# Tuning an antibody interface against Gem-associated protein 7

The target was Gem-associated protein 7 from butterflies (Papilionoidea), or possibly one domain of it. Its modelled binding site spanned a stretch of helix, several strands and nearby loops.

Target sequence: MKSESNDDQLSSKQDARAKLRESFLKAVNSLHGESCSIFTYEQSKLTGTFSSWKPDGSEVLIHDMKTPANIVMTSALLRTPDILAIQFDNPVVLKI

The binder was an antibody Fv with a heavy chain (HC) and a light chain (LC), each numbered sequentially rather than by an antibody convention.

Starting binder: VH: QVQLQESGPGLVKPSQTLSLTCSFSGFSSSTNSPSIGWIRQPSGKGLEWLAYIFSRGKTRYNPSLKSRLTISKDTSKNQVSLKITSVTAADTAVYFCARVIFRAFDYWGQGTLVTVSS VL: DIQMTQSTSSLSASVGDRVTITCRASQRISGFLAWYQQKPGKAVKLLIYYANNLQSGVPSRFSGSGSGTDYTLTISSLQQEDFATYFCQQAISHPYTFGQGTKLEIK

Predicted complex (target, then binder):
């Protein structure tokens, strides 16, 4: 028989994770509009404007993305597993 | 808490420049200013996005209106301004400012009516 | 530009009804869609972002769904305060564009 305190603890932990996720997404979204370089596991350097990170973490939206071949894509969705790093051109402060 | 308020001239003559100001409050004093956008709604019509300005000052404009629009911010006064040059009757609308987050507008002002009439 | 179409301009329903409002994009928007509520004399209110994420402070009777080009807003049990005009907005590319609106009237 599962006790009420175990169910309450699970619900409280789920609530805490939801609040942390919300705070993190708001902090990351504060980088909306910042110029960045994106380094991929395929050894490409892309540049563009950071626009949004999907709430489930699956994809990053980049605007005005420029490839090494000088092709500009006005909107690009990058799969998070393909990204090695995102480097912002200017110092930023995240407030979580 | 978070509040946005538009102010504008109410009435503007054709060919003049329309100036609008968005005053905002309730954001953390230790963060950069919010990203603010402008949206308008002509009477009985849909919403049209005009421009936004990012927290650190970069701007983005609706291409159909870009040559007539200027968006700017004064971080010391917590204000964002929009200017529309060479107005015509087609610019008559309610003008809203709103905060941009998650690529959506999560807090809106009440709107200010601007009428362009000779 | 991505055009957003709400094929129904007006909808009548009773308190307690389940109501759906639809929105179609002219090309894939990959879940970058928001829903708004507009009432006369009140500030526009964000309901849903990223197609199915409920904005803080919005009642749980509101939900969003859809993918690709076709999206819906559902009100599971309509309340008197829910009569309003509802707009969708795509958020994947500039310019941001809105649907024409659906006016929900409560009988």
């Amino acid at each position: 028989m599962k006790s009420e305190s175990n169910d309450d603890q699970l619900s409280s932990k789920q609530d805490a994770r939801a609040k942390l996720r919300e705070s993190f997404l708001k902090a990351v979204n504060s980088l909306h509009g910042e110029s960045c370089s994106i380094f991929t596991y395929e050894q490409s350097k892309l540049t563009g404007t950071f626009s949004s990170w999907k709430p489930d973490g699956s994809e990053v939206l980049i605007h005005d993305m420029k490839t090494p071949a000088n092709i500009v894509m006005t909107s690009a969705l990058l799969r998070t597993p393909d990204i090695l790093a995102i480097q912002f051109d200017n110092p930023v402060v995240l407030k979580i | 808490q978070v509040q946005l308020q538009e102010s504008g001239p109410g009435l503007v003559k054709p060919s003049q420049t329309l100036s609008l100001t968005c005053s905002f409050s309730g954001f953390s004093s230790s963060t950069n200013s919010p990203s603010i956008g402008w949206i308008r709604q002509p009477s009985g019509k849909g919403l049209e996005w005009l421009a936004y300005i990012f927290s650190r000052g970069k701007t983005r404009y609706n291409p159909s209106l870009k040559s007539r629009l200027t968006i700017s911010k004064d971080t010391s006064k917590n204000q964002v301004s929009l200017k529309i040059t060479s107005v015509t009757a087609a610019d008559t609308a309610v003008y809203f400012c709103a905060r941009v987050i998650f690529r959506a507008f999560d807090y809106w002002g009440q709107g200010t009516l601007v009428t362009v009439s000779s | 530009d991505i055009q957003m179409t709400q094929s129904t301009s007006s909808l009548s329903a009773s308190v307690g009804d389940r109501v759906t409002i639809t929105c179609r994009a002219s090309q894939r928007i990959s879940g970058f869609l928001a829903w708004y509520q507009q009432k006369p004399g009140k500030a526009v209110k964000l309901l849903i972002y990223y197609a199915n994420n409920l904005q803080s402070g919005v009642p749980s009777r509101f939900s969003g769904s859809g993918s690709g080009t076709d999206y819906t807003l559902t009100i599971s049990s309509l309340q008197q305060e829910d009569f309003a005009t509802y707009f969708c907005q795509q958020a994947i590319s500039h310019p941001y564009t809105f649907g024409q609106g659906t006016k929900l009237e409560i009988k």

All structures and binding effects described here were computed, and would need to be confirmed by experiment.

## 1. LC Y50W

LC Tyr50, in CDR-L2, hydrogen-bonded to target Ser52 and lay against Lys54 and Pro55. With Y50W, the binder was predicted to hold the target less tightly than the starting design, which remained the current lead.

The candidate could not be placed reliably on the target. Tryptophan is bulkier and lacks tyrosine's hydroxyl, and either difference may have mattered.

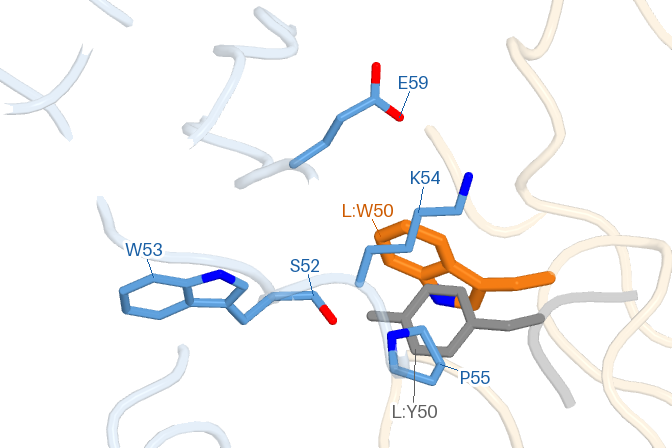
LC Y50W is shown near target Ser52, Lys54 and Pro55, with the old side chain gray, the new one orange and target residues blue. Throughout, dashed lines are the polar contacts of just the one model drawn; the discussion ignores those that don't recur across predictions.

## 2. LC I92V

LC Ile92, in CDR-L3, hydrogen-bonded through its backbone to target His63 and Ser75. The I92V candidate was expected to lose affinity.

Its bound arrangement was uncertain. Valine offers the same backbone groups, so isoleucine's extra carbon may have helped seat the loop.

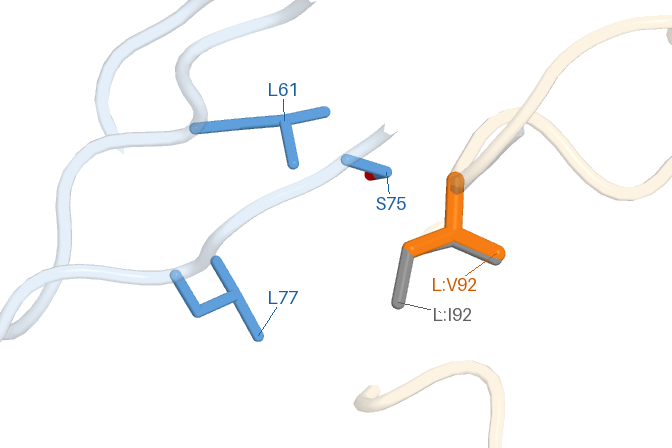
LC I92V is shown with target Leu61, Ser75 and Leu77.

## 3. LC Y50F

This replacement removed the hydroxyl that linked LC Tyr50 to target Ser52, while keeping the ring. When binding was computed, the candidate bound less strongly than the current lead.

No dependable complex emerged. Taken with the tryptophan result, this suggested that an aromatic ring alone was insufficient and that the hydroxyl contributed.

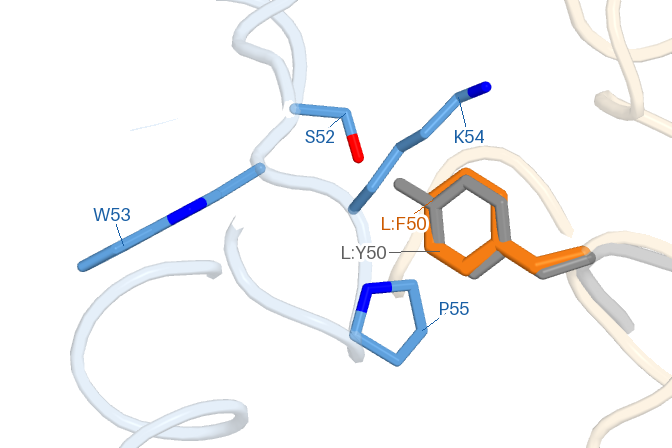
LC Y50F appears beside target Ser52, Lys54 and Pro55.

## 4. HC F102Y

HC Phe102, in CDR-H3, rested on Lys26 and Asn29 of the target helix. The F102Y candidate's predicted engagement remained about steady, and the lead was unchanged.

Tyrosine kept the same contacts, while HC Arg56 gained packing against target Val92. The added hydroxyl seemed tolerated but found no evident partner.

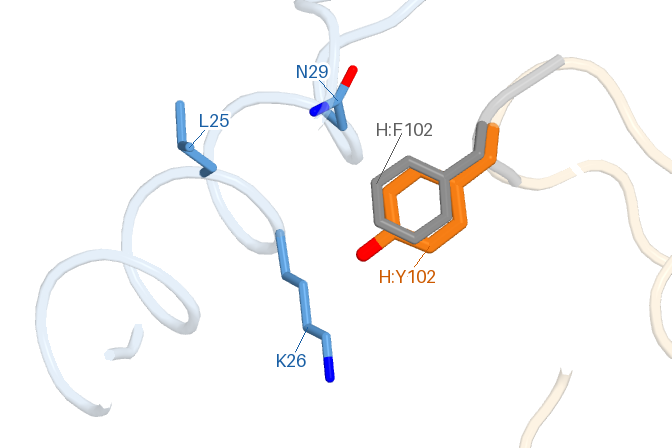
HC F102Y is drawn with target Leu25, Lys26 and Asn29.

## 5. HC R56G

HC Arg56, in CDR-H2, lay against target Glu34, formed a salt bridge with it and hydrogen-bonded to the Pro91 backbone. With R56G, the modelled binder appeared to bind less tightly.

Its position was unresolved. Glycine has no side chain to make those interactions, which probably explained the decline, although added flexibility could also have contributed.

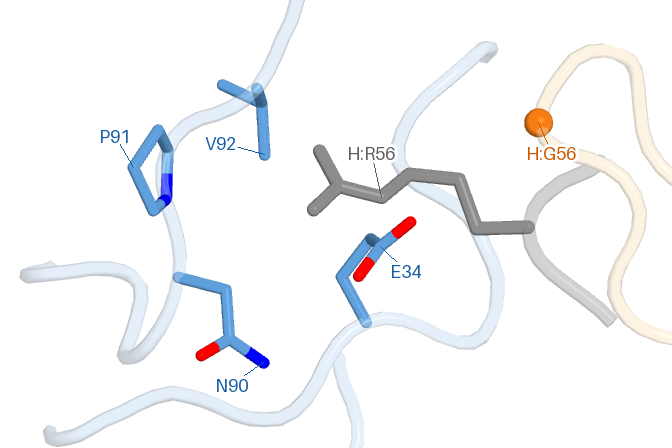
HC R56G is shown near target Glu34, Pro91 and Val92.

## 6. HC K58Y

HC Lys58, also in CDR-H2, only grazed target Gly33 and Ser35. The K58Y candidate was predicted to lose affinity.

There was no trustworthy bound structure, and such faint original contacts did not explain the result. Losing a positive charge near acidic target residues was one possibility.

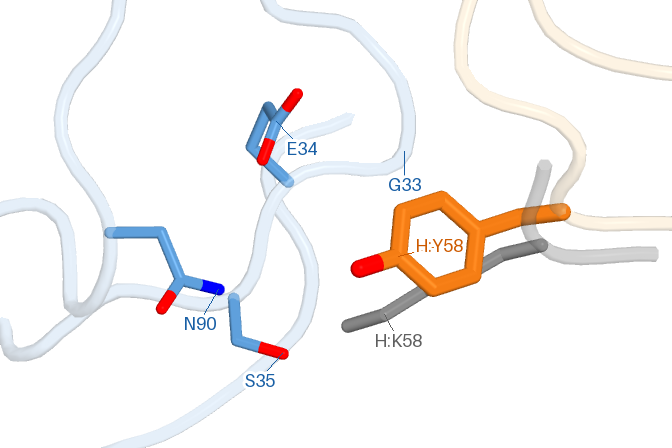
HC K58Y appears with target Gly33, Glu34 and Ser35.

## 7. HC R56A, K58Y and R103Y with LC F32Y

HC Arg56 paired with target Glu34, and HC Lys58 skimmed target Gly33 and Ser35. HC Arg103 hydrogen-bonded to target Ser51 and leaned on Ser51, Ser52 and Leu61, while LC Phe32 contacted target Lys54, Leu61 and Leu77. In the computed assessment, this candidate bound less strongly than the current lead.

It could not be positioned with confidence. Losing the Arg56 salt bridge was a plausible cost, and K58Y had already fared poorly alone, but the individual effects were inseparable.

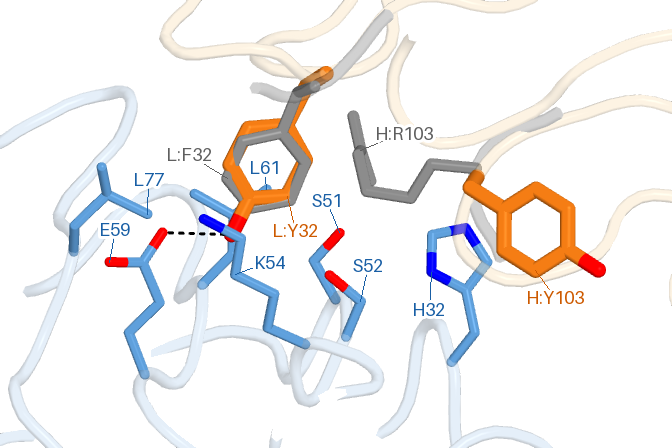
LC F32Y and HC R103Y are shown with target Ser51, Ser52, Lys54, Leu61 and Leu77.

## 8. HC F54P

HC Phe54, in CDR-H2, sat against target His32 and Gly33. The F54P candidate's predicted engagement intensified, and it became the current lead.

Proline preserved that packing. Nearby, HC Lys58 gained a backbone-to-backbone hydrogen bond with target Gly33 and a salt bridge with Asp64. Proline is compact and restricts backbone rotation, so it may have settled the loop into a shape that brought its neighbor within reach of the target.

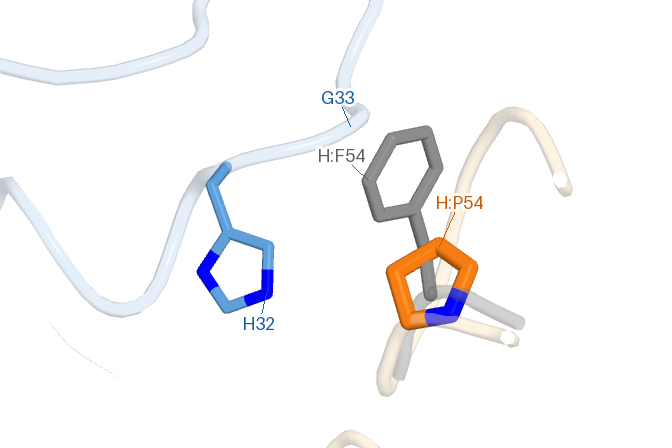
HC F54P is drawn beside target His32 and Gly33.

## 9. HC V100N

HC Val100, in CDR-H3, made only glancing contact with target His32. With V100N, the binder was predicted to bind more tightly, and the replacement was carried forward alongside F54P.

HC Asn100 hydrogen-bonded to target His32, and LC Asn53 regained the contact with target Pro55 seen in the starting design. The new bond used the binder's backbone, so asparagine may have helped indirectly by adjusting the loop.

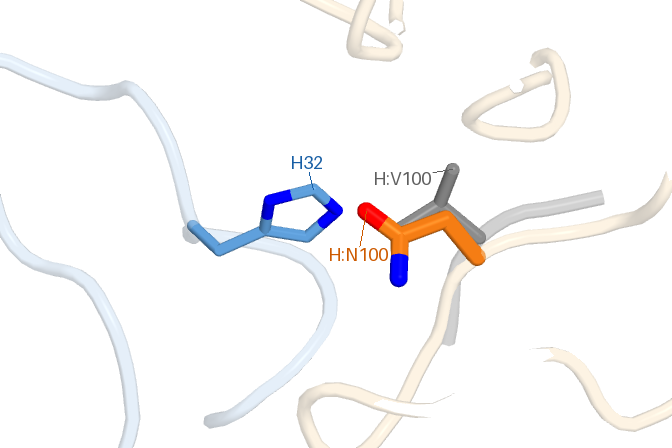
HC V100N appears next to target His32.

## 10. HC S35G, R56K and R103Y with LC H94R

HC Ser35 touched and hydrogen-bonded to target His32, and HC Arg56 held target Glu34 and Pro91. HC Arg103 met target Ser51, Ser52 and Leu61, while LC His94 rested on target His63. The candidate was expected to lose a great deal of affinity and was set aside.

No reliable complex was obtained. Disturbing several parts of the interface at once probably compounded the damage, though no single replacement could be blamed.

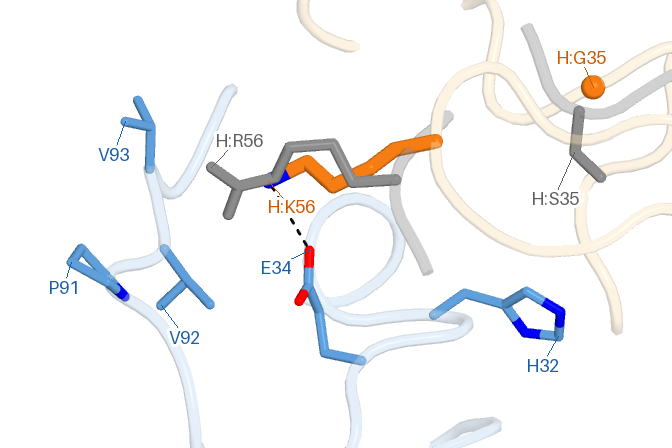
HC R56K and S35G are shown with target His32, Glu34 and Pro91.

## 11. HC T31E and N32Q with LC A91G and S93H

In CDR-H1, HC Thr31 had no persistent target contact and HC Asn32 brushed target Val93. In CDR-L3, LC Ala91 just reached target Leu61, and LC Ser93 skimmed target His63 and Ser75. When binding was modelled, this candidate bound more strongly than the current lead and took its place, carrying all four replacements forward.

HC Gln32 hydrogen-bonded to the target Val93 backbone, and LC His93 to target Ser75. HC Glu31 and LC Gly91 only grazed target Lys26 and Leu61, respectively. HC Ile101 gained packing against target Asn29, but hydrogen bonds were lost between HC Arg103 and target Ser51, and between the LC Ile92 backbone and target Ser75. Longer polar side chains may have bridged gaps at the rim, although the credit belonged to the whole set.

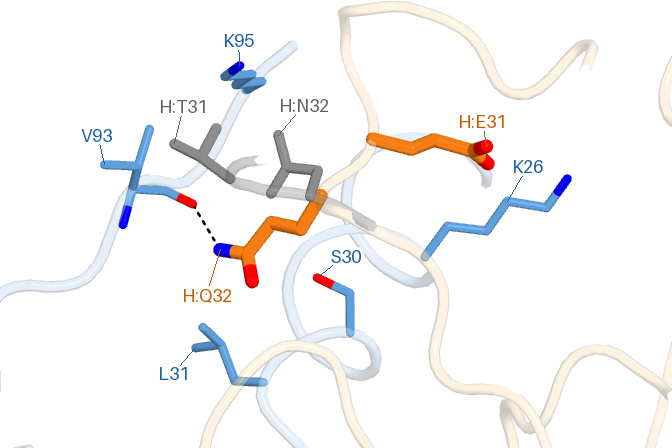
HC N32Q and T31E appear with target Lys26, Val93 and Lys95.

## 12. HC S30M and R56E with LC F32Y and Y49F

HC Ser30 touched target Lys95, and HC Arg56 bonded to target Glu34 and Pro91. LC Phe32 lay against target Lys54, Leu61 and Leu77, while framework residue LC Tyr49 scarcely reached target Pro55. With these replacements, predicted binding loosened, so none was kept.

HC Met30 added contact with target Ile96, and the LC replacements kept their partners. HC Glu56 still touched target Glu34 but lost the salt bridge and the bond to Pro91. Bringing negative charges together was the likeliest liability, though it was not tested alone.

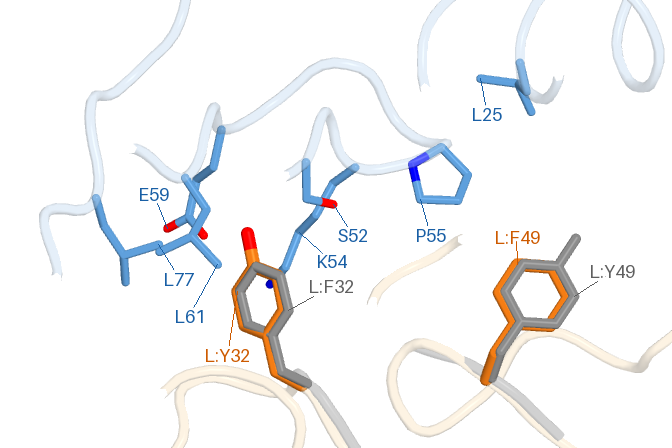
LC F32Y and Y49F are drawn with target Lys54, Pro55, Leu61 and Leu77.

## 13. HC F102L

HC Phe102 still covered target Lys26 and Asn29. The F102L candidate was expected to keep roughly the affinity of the current lead, and was not adopted.

Leucine retained only Asn29. Packing of HC Tyr52 against target His32 and of HC Ile101 against target Asn29 also lapsed, as did a hydrogen bond from LC Tyr50 to that asparagine. These losses were not reflected in the outcome. Together with F102Y, the result suggested that various sizeable, largely nonpolar side chains could serve here.

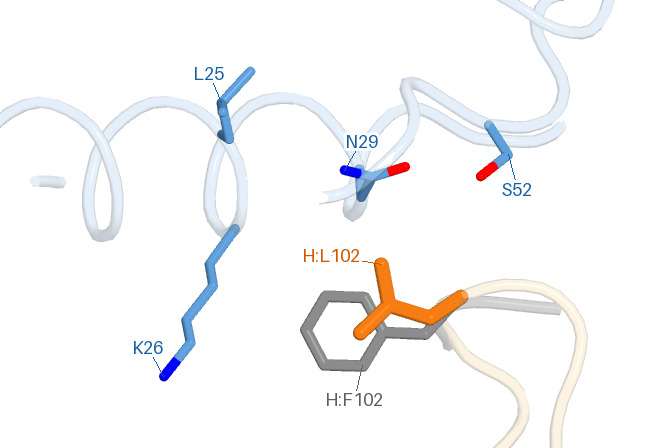
HC F102L is shown near target Leu25, Lys26 and Asn29.

## 14. HC S30D and R56H with LC I92T and H94Y

HC Ser30 met target Lys95, and HC Arg56 engaged target Glu34 and Pro91. LC Ile92 leaned on target Leu61 and bonded through its backbone to target His63, which LC His94 also touched. Computed binding was weaker than for the current lead, which stayed in place.

HC Asp30 and LC Tyr94 kept their contacts, and LC Thr92 kept the backbone bond but lost the Leu61 packing. HC His56 merely brushed the target, while HC Ser35 and Tyr52 lost their hold on target His32. Histidine, shorter and mostly uncharged, probably could not stand in for arginine, but the other replacements may have shared the cost.

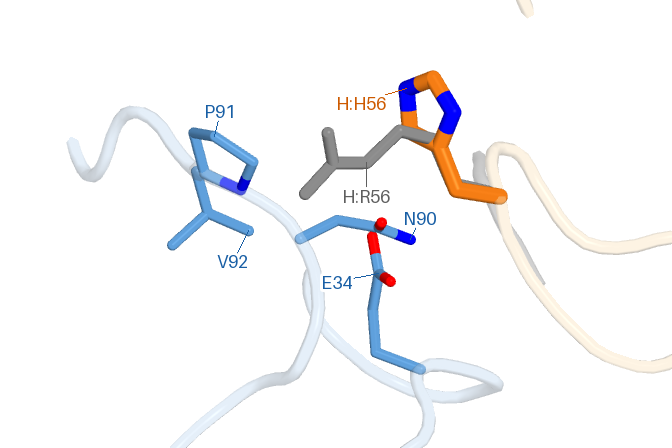
HC R56H appears with target Glu34, Pro91 and Val92.

## 15. HC Y52F

HC Tyr52, in CDR-H2, rested against target His32. The Y52F candidate's modelled engagement stayed about level, and the lead kept tyrosine.

Phenylalanine made only faint contact with His32, suggesting that neither the hydroxyl nor snug packing was critical at this position.

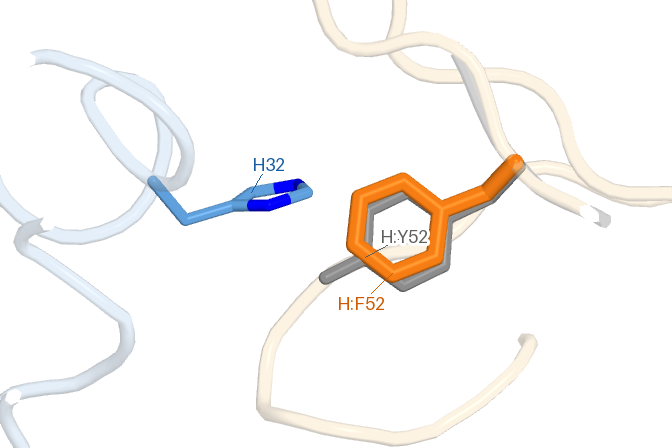
HC Y52F is drawn beside target His32.

## 16. LC N53L

LC Asn53, in CDR-L2, lay against target Pro55. With N53L, the binder was predicted to bind about as tightly as before, and the replacement was not retained.

Leucine kept the Pro55 contact, while HC Ile101 lost its packing against target Asn29. The similarly sized side chains seemed to serve equally well despite their different polarity.

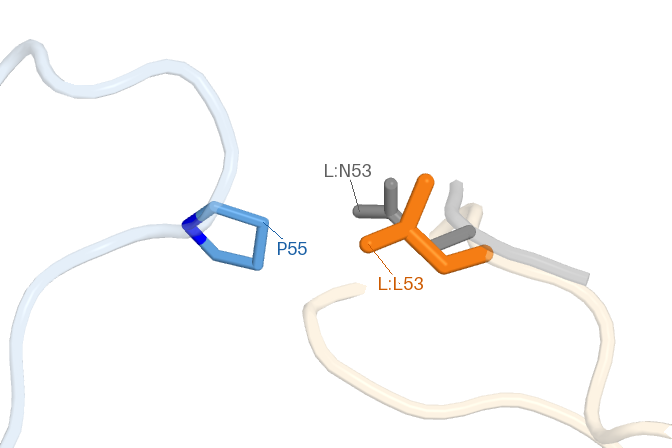
LC N53L is shown next to target Pro55.

## The resulting design and what the predictions favored

Candidate 11 was the best overall, with predicted binding far better than that of the starting design. It carried HC T31E, N32Q, F54P and V100N, together with LC A91G and S93H.

Final binder: VH: QVQLQESGPGLVKPSQTLSLTCSFSGFSSSEQSPSIGWIRQPSGKGLEWLAYIPSRGKTRYNPSLKSRLTISKDTSKNQVSLKITSVTAADTAVYFCARNIFRAFDYWGQGTLVTVSS VL: DIQMTQSTSSLSASVGDRVTITCRASQRISGFLAWYQQKPGKAVKLLIYYANNLQSGVPSRFSGSGSGTDYTLTISSLQQEDFATYFCQQGIHHPYTFGQGTKLEIK

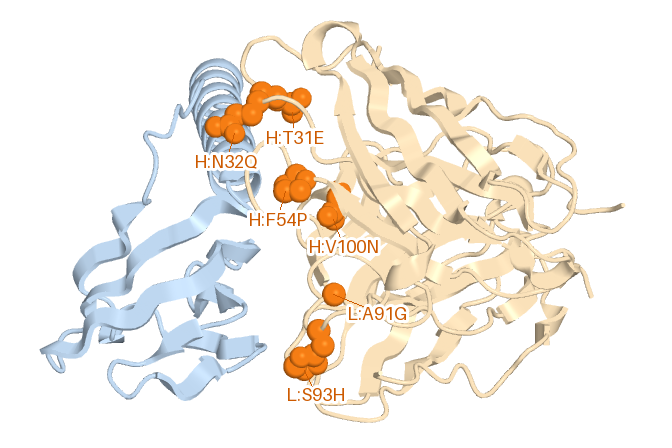
The whole final complex is shown with the target pale blue, the binder pale orange and side chains that differ from the start as orange spheres.

The predictions favored positive charge facing target Glu34 and Asp64, supplied by HC Arg56, Lys58 and Arg60. Around target His32, they favored a compact proline at HC 54 and asparagine at HC 100, with HC Ser35 providing a further hydrogen bond.

Across target Ser52, Lys54, Pro55 and Leu61, they favored tyrosine's ring and hydroxyl at LC 50 and isoleucine's nonpolar bulk at LC 92. LC Phe32 and HC Arg103 also packed there, although neither was changed alone. Longer polar residues at HC 32 and LC 93 looked useful as part of a combined change, while HC 52, HC 102 and LC 53 tolerated the alternatives tried.

The predictions argued against removing the LC Tyr50 hydroxyl, trimming LC Ile92 or placing tyrosine at HC 58. They argued most consistently against giving up the long, positive side chain of HC Arg56, since every candidate without it fared worse.